The starting design was a 126-residue nanobody modelled against a cold-shock domain (CSD)-containing protein, with its CDR3 lying across the target's β-strands.

Target sequence: MTTGTVKKLVSDRGFGFITADDGKDYFFHRDGLDRSLDFDRLSGGEKVTFEVESSPRGPRAAKVSAA

Starting nanobody, numbered sequentially along the chain: EVQLLESGGGLVQAGDSLRLSCAASGRTFYRYAMGWFRQAPGKEREFVAAISWSDGSTYYADSVKGRFTISRDNAKNTVYLQMNSLKPEDTAIYYCAAIAIDDSDFFSESAAYLYWGQGTQVTVSS

Computed backbone of the complex, before any changes:
Amino acid sequence: MTTGTVKKLVSDRGFGFITADDGKDYFFHRDGLDRSLDFDRLSGGEKVTFEVESSPRGPRAAKVSAA
Amino acid sequence: EVQLLESGGGLVQAGDSLRLSCAASGRTFYRYAMGWFRQAPGKEREFVAAISWSDGSTYYADSVKGRFTISRDNAKNTVYLQMNSLKPEDTAIYYCAAIAIDDSDFFSESAAYLYWGQGTQVTVSS
């Protein structure tokens, strides 16, 4: 489990990026949000917890929840 | 954060070559794909080229394909844009940018890039 802050959103495309507390940036898709979060209500700056999921295209944030 | 600094711009004649460099500093260069964008006066910023982190695959806008080559040197945290057969239409401020996902579906989309350099001017006279 990793903690970070929503950094950037590309709302029309349904994805964004989280900067973890250790400074690493992670991509997330709206489908990776836990039901505790509504992608359409995100504006940047929200504190979140998430799991790092391995993929061939690099690590991603999954199961993203409000912290 | 990642800081990006472009260099190598200048005034050249049509047909000349020029090599741009983009030095990355700060937190980490790992796991970022890198792109070059350009913006001519009065125009929207447009995609030029990108290079994948994981396998080094390269991607180019149609307007530069065959003339420009992107490359990277991970040991130096530096990305290069070799620009050959320059045309007056290539005149623009060239920006280096970094994106935290290695997926070519996003490489041409400037909104997906997290970090941007301040730009370097390239002017090609006829």

CDR3 covered the target's Phe15, Phe17 and Phe27 and formed salt bridges with its Arg13, Arg57 and Arg60, while binder Tyr32 and Tyr115 hydrogen-bonded to target Asp25. All structures and substitution effects were inferred from computational predictions, not measured.

A variant combining tyrosine 30 to serine, arginine 31 to alanine, alanine 100 to proline and alanine 111 to serine came out about level with the start, which remained the working design. CDR1 lost the contact between Arg31 and target Pro59. In CDR3, Pro100 still lay against target Phe17 and Asp25, and Ser111 kept the backbone hydrogen bond to target Lys8.

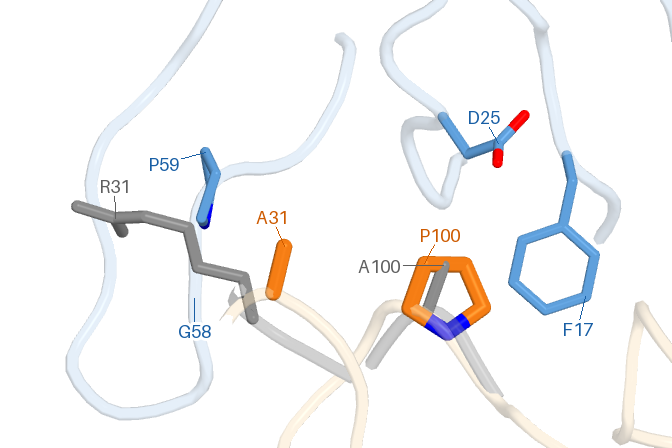
Alanine 100 to proline and arginine 31 to alanine (old side chains gray, new orange), with target Phe17, Asp25 and Pro59 in blue. Each close-up shows one of several predicted models, with close polar atoms joined by dashes; the text counts only contacts that most of the models share.

Changing tyrosine 30 to arginine left predicted binding essentially unchanged and was not retained. Neither side chain engaged the target steadily, suggesting that this CDR1 position contributed little.

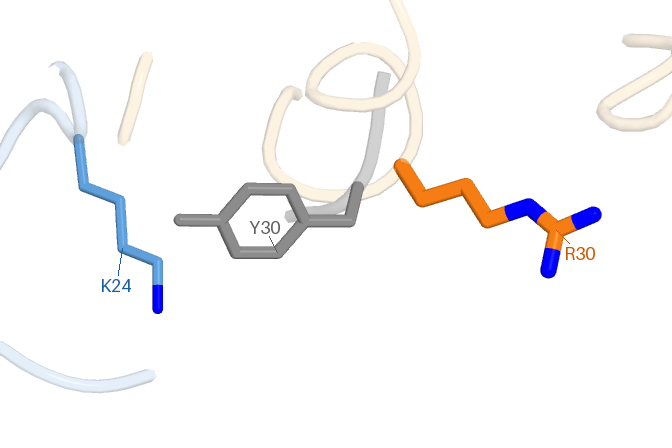
Tyrosine 30 to arginine, with target Lys24.

Together, tyrosine 30 to histidine, aspartate 103 to serine, leucine 114 to aspartate and tyrosine 115 to leucine severely underperformed in silico. The nanobody could no longer be placed reliably. Asp103 had paired with target Arg57 and Arg60, and Leu114 and Tyr115 had both touched target Asp25. Lost salt bridges or a new carboxylate beside that acid may have contributed, but the effects could not be separated.

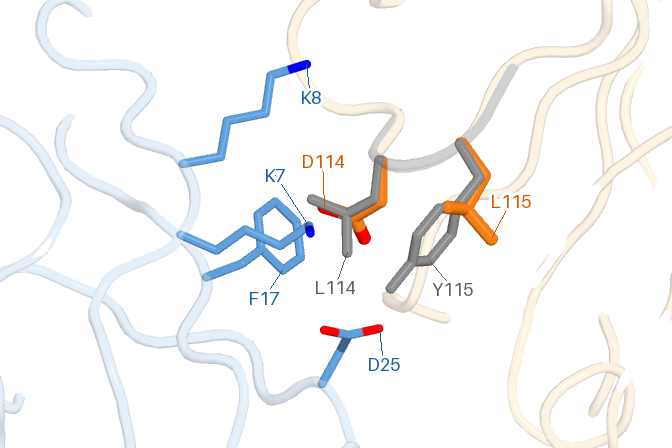
Leucine 114 to aspartate and tyrosine 115 to leucine, overlaid on the earlier pose, with target Lys7, Lys8, Phe17 and Asp25.

Isoleucine 101 to tyrosine, in CDR3, made no appreciable difference to the prediction and was set aside. The ring preserved isoleucine's contacts with target Phe17 and Phe27, reached target Arg57 and hydrogen-bonded to target Arg60. The site apparently had room for an aromatic residue, although the added contacts brought no advantage.

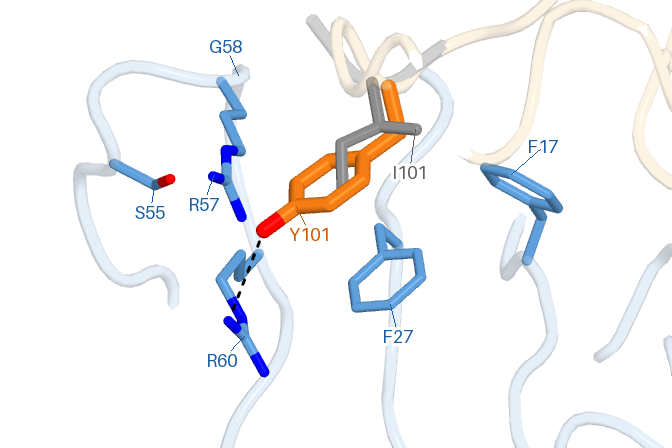
Isoleucine 101 to tyrosine, with target Phe17, Phe27, Arg57 and Arg60.

With isoleucine 101 changed to glutamate, the nanobody was predicted to bind more weakly. Glu101 gained a salt bridge to target Arg60 but left target Phe17, and the neighbouring binder Asp102 lost its backbone hydrogen bond to target Arg57. A charged group probably suited this aromatic surface less well than isoleucine or tyrosine.

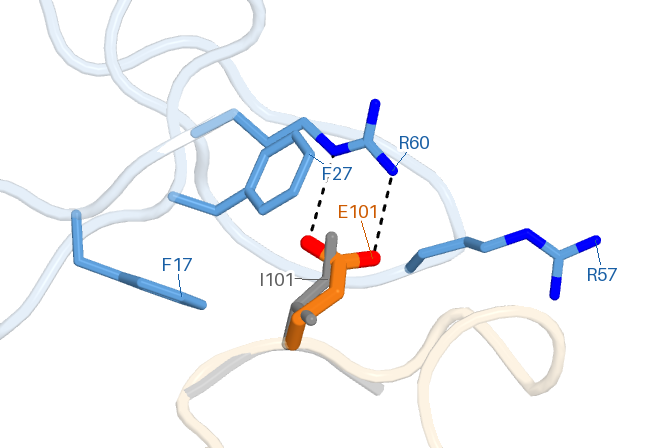
Isoleucine 101 to glutamate, with target Phe17, Phe27, Arg57 and Arg60.

The substitution of tyrosine 115 to aspartate came out behind in the prediction. This CDR3 tyrosine had rested against target Lys7 and hydrogen-bonded to target Asp25, whereas the variant had no dependable placement. Aspartate presumably sacrificed the packing and set one negative charge against another.

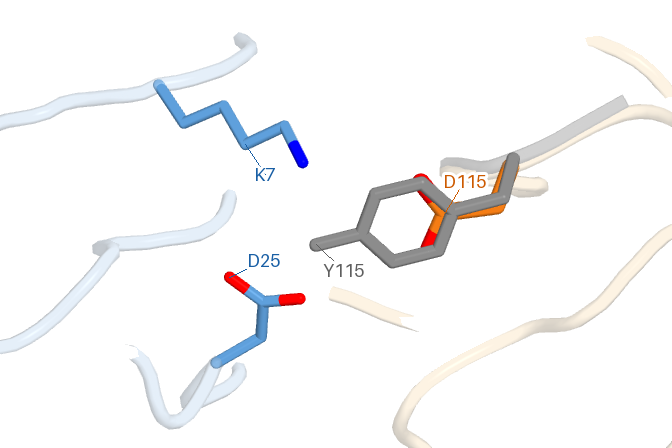
Tyrosine 115 to aspartate, with target Lys7 and Asp25.

A variant carrying arginine 31 to threonine, alanine 100 to methionine, isoleucine 101 to glycine and serine 104 to proline was predicted to bind far more weakly. Its position was too uncertain for contacts to be assigned. Ala100 and Ile101 had sat on the target's aromatic patch, so crowding at one and loss of a side chain at the other were plausible but unisolated causes.

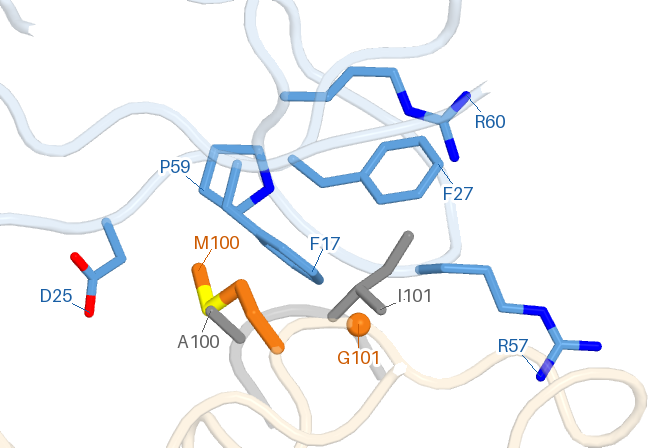
Alanine 100 to methionine and isoleucine 101 to glycine, with target Phe17, Asp25 and Phe27.

The CDR3 substitution phenylalanine 106 to leucine outperformed the start in silico and gave the new working design. Phenylalanine had touched target Phe15 and Phe27, while leucine touched only Phe15. The smaller hydrophobic side chain may have fitted more comfortably, but the contacts alone did not explain the gain.

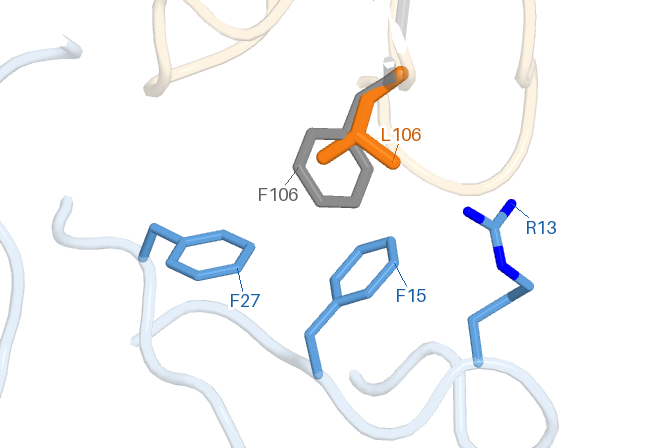
Phenylalanine 106 to leucine, with target Arg13, Phe15 and Phe27.

On this background, tyrosine 32 to glycine weakened predicted binding. CDR1 lost its hydrogen bond to target Asp25, and binder Ala100 also lost contact with that residue. As at position 115, a tyrosine hydroxyl appeared to be a useful partner for the carboxylate.

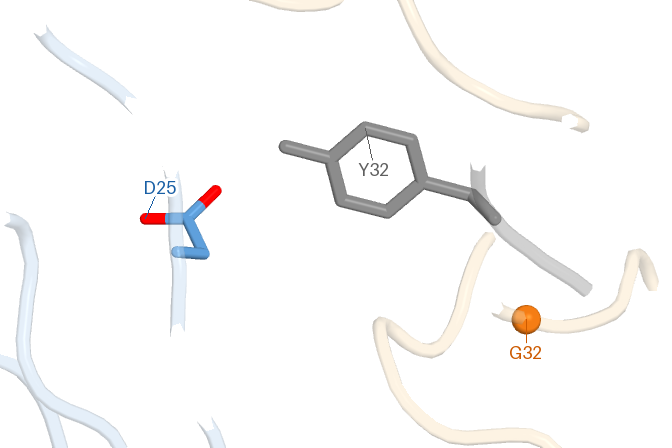
Tyrosine 32 to glycine, with target Asp25.

Combining tryptophan 53 to phenylalanine, alanine 100 to proline, aspartate 105 to glutamate and serine 110 to proline put the variant far ahead in the prediction, and all four substitutions entered the working design. In CDR2, Phe53 reached target Gly58, where tryptophan had made no lasting contact. Pro100 kept alanine's contacts, while Glu105 and Pro110 had no consistent partner. Elsewhere, binder Glu1 gained backbone hydrogen bonds to target Gly23 and Asp25, and binder Arg31 approached the similarly charged target Lys24. The prolines may have stiffened CDR3 favorably, but no single substitution could be credited.

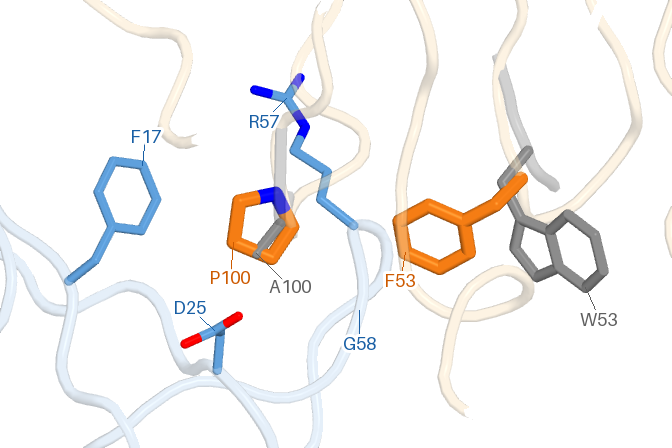
Alanine 100 to proline and tryptophan 53 to phenylalanine, with target Phe17, Asp25, Arg57 and Gly58.

Alanine 112 to arginine underperformed this working design in silico. The CDR3 alanine had touched only target Phe15, whereas arginine also reached the target's Val10 and Arg13 and formed a salt bridge with its Asp12. Repulsion from Arg13, or the added bulk, may have outweighed the new pairing.

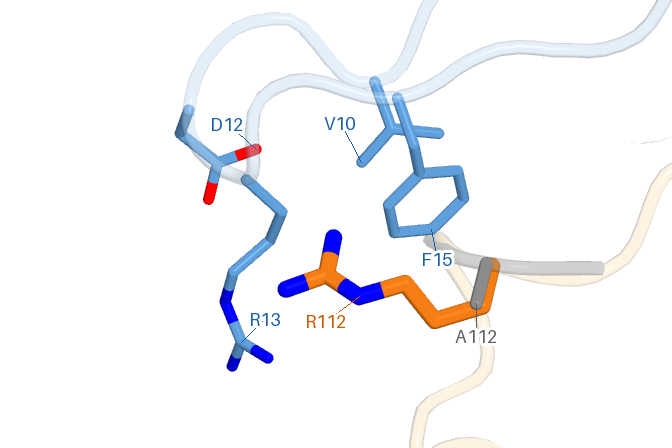
Alanine 112 to arginine, with target Val10, Asp12, Arg13 and Phe15.

When threonine 28 to tyrosine, arginine 31 to lysine, aspartate 102 to asparagine and tyrosine 113 to arginine were introduced together, predicted binding fell sharply. No reliable arrangement emerged, leaving the cause unresolved. Thr28 had only grazed the target, but Arg31, Asp102 and Tyr113 had made hydrogen bonds with target Asp25, Arg57 and Lys8, respectively.

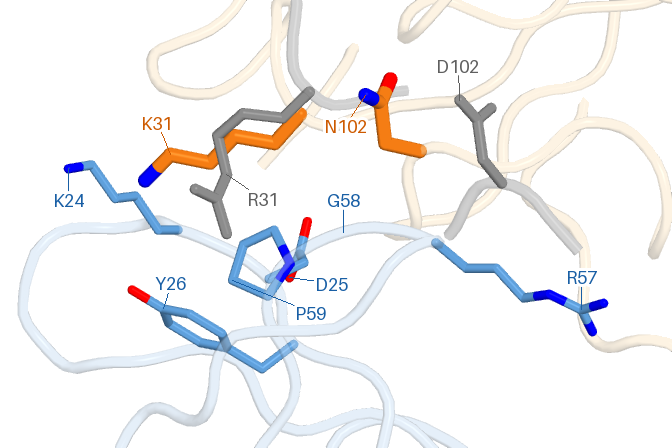
Arginine 31 to lysine and aspartate 102 to asparagine, overlaid on the earlier pose, with target Lys24, Asp25, Tyr26 and Arg57.

Aspartate 102 to tyrosine, made alone, came out far behind in the prediction. The ring spread over target Phe27, Arg57, Gly58 and Arg60 and hydrogen-bonded to Arg60, but the backbone bond to Arg57 disappeared, as did binder Glu1's hydrogen bonds. The bulkier residue probably disturbed the close backbone pairing between CDR3 and the target loop.

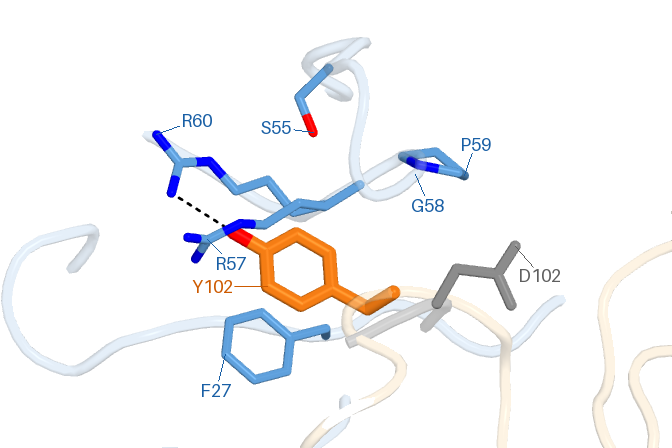
Aspartate 102 to tyrosine, with target Phe27, Arg57, Gly58 and Arg60.

The variant with phenylalanine 53 changed to aspartate was predicted to bind much more weakly. Contact with target Gly58 vanished, and binder Glu1 again lost its hydrogen bonds. Glycine leaves backbone exposed for a ring to lie against, a role that a short, charged side chain seemed unable to fill.

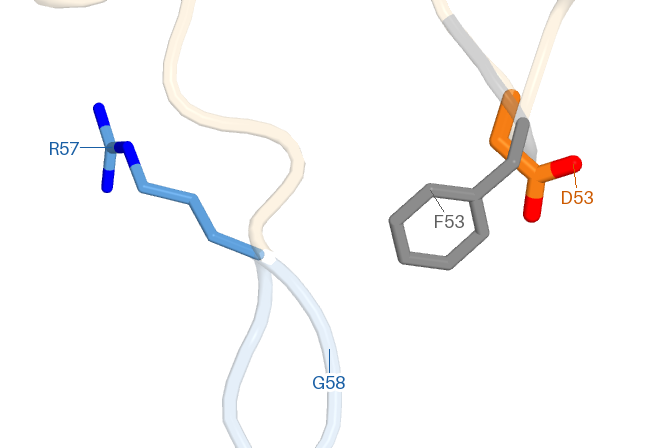
Phenylalanine 53 to aspartate, with target Arg57 and Gly58.

On its own, tyrosine 113 to arginine underperformed by a wide margin in silico. The nanobody shifted, losing this CDR3 residue's backbone hydrogen bond to target Lys8 and Glu1's links to target Lys7, Gly23 and Asp25. Because the original contact used the backbone, the tyrosine ring may have acted indirectly by supporting the loop's shape.

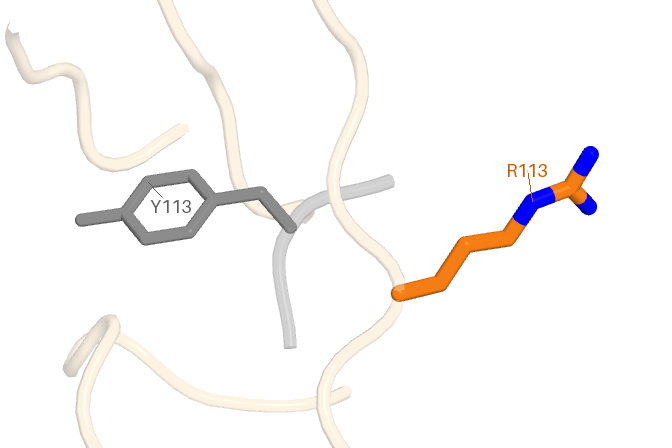
Tyrosine 113 to arginine, with the earlier binder overlaid on the new pose and no target residue near enough to draw.

A combination of arginine 31 to threonine, phenylalanine 53 to leucine, isoleucine 101 to leucine and glutamate 109 to aspartate fell far behind in the prediction. Leu101 still touched target Phe27 and Arg57, and Asp109 preserved the salt bridge to target Arg13. Thr31, however, gave up target Lys24, Asp25 and Tyr26, and Leu53 no longer met target Gly58. These losses pointed to CDR1 and CDR2 without establishing either as the cause.

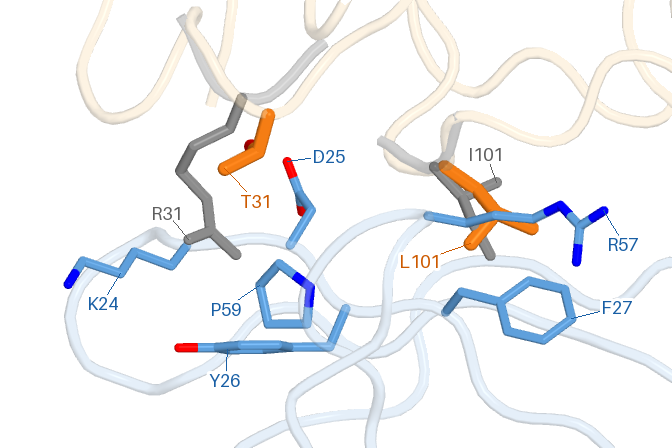
Arginine 31 to threonine and isoleucine 101 to leucine, with target Lys24, Tyr26, Phe27 and Arg57.

The best design overall thus carried Phe53, Pro100, Glu105, Leu106 and Pro110. It had a confidently modelled interface and was predicted to bind far more tightly than the start.

Final sequence: EVQLLESGGGLVQAGDSLRLSCAASGRTFYRYAMGWFRQAPGKEREFVAAISFSDGSTYYADSVKGRFTISRDNAKNTVYLQMNSLKPEDTAIYYCAAIPIDDSELFSEPAAYLYWGQGTQVTVSS

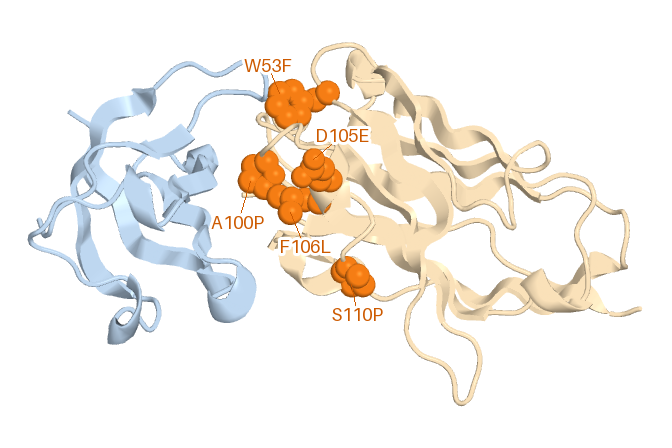
The final complex, with the target pale blue, the binder pale orange and side chains differing from the start as orange spheres.

Against this target, the predictions favored a binder that covered Phe15, Phe17 and Phe27 with largely nonpolar CDR3 side chains: Ile99, proline or alanine at 100, isoleucine or tyrosine at 101, leucine at 106 and 114, and a small Ala112. Around this core, they favored Tyr32 and Tyr115 as hydrogen-bond partners for target Asp25, Phe53 against target Gly58, and Asp102 and Tyr113 maintaining backbone bonds to target Arg57 and Lys8. The best design also kept the acidic Asp103 and Glu109 opposite target Arg57 and Arg13. The changes to avoid were acids at binder positions 53, 101 and 115, arginine at 112 or 113, a bulky ring at 102 and removal of the ring at 32, even where a substitution offered a new salt bridge or additional contacts.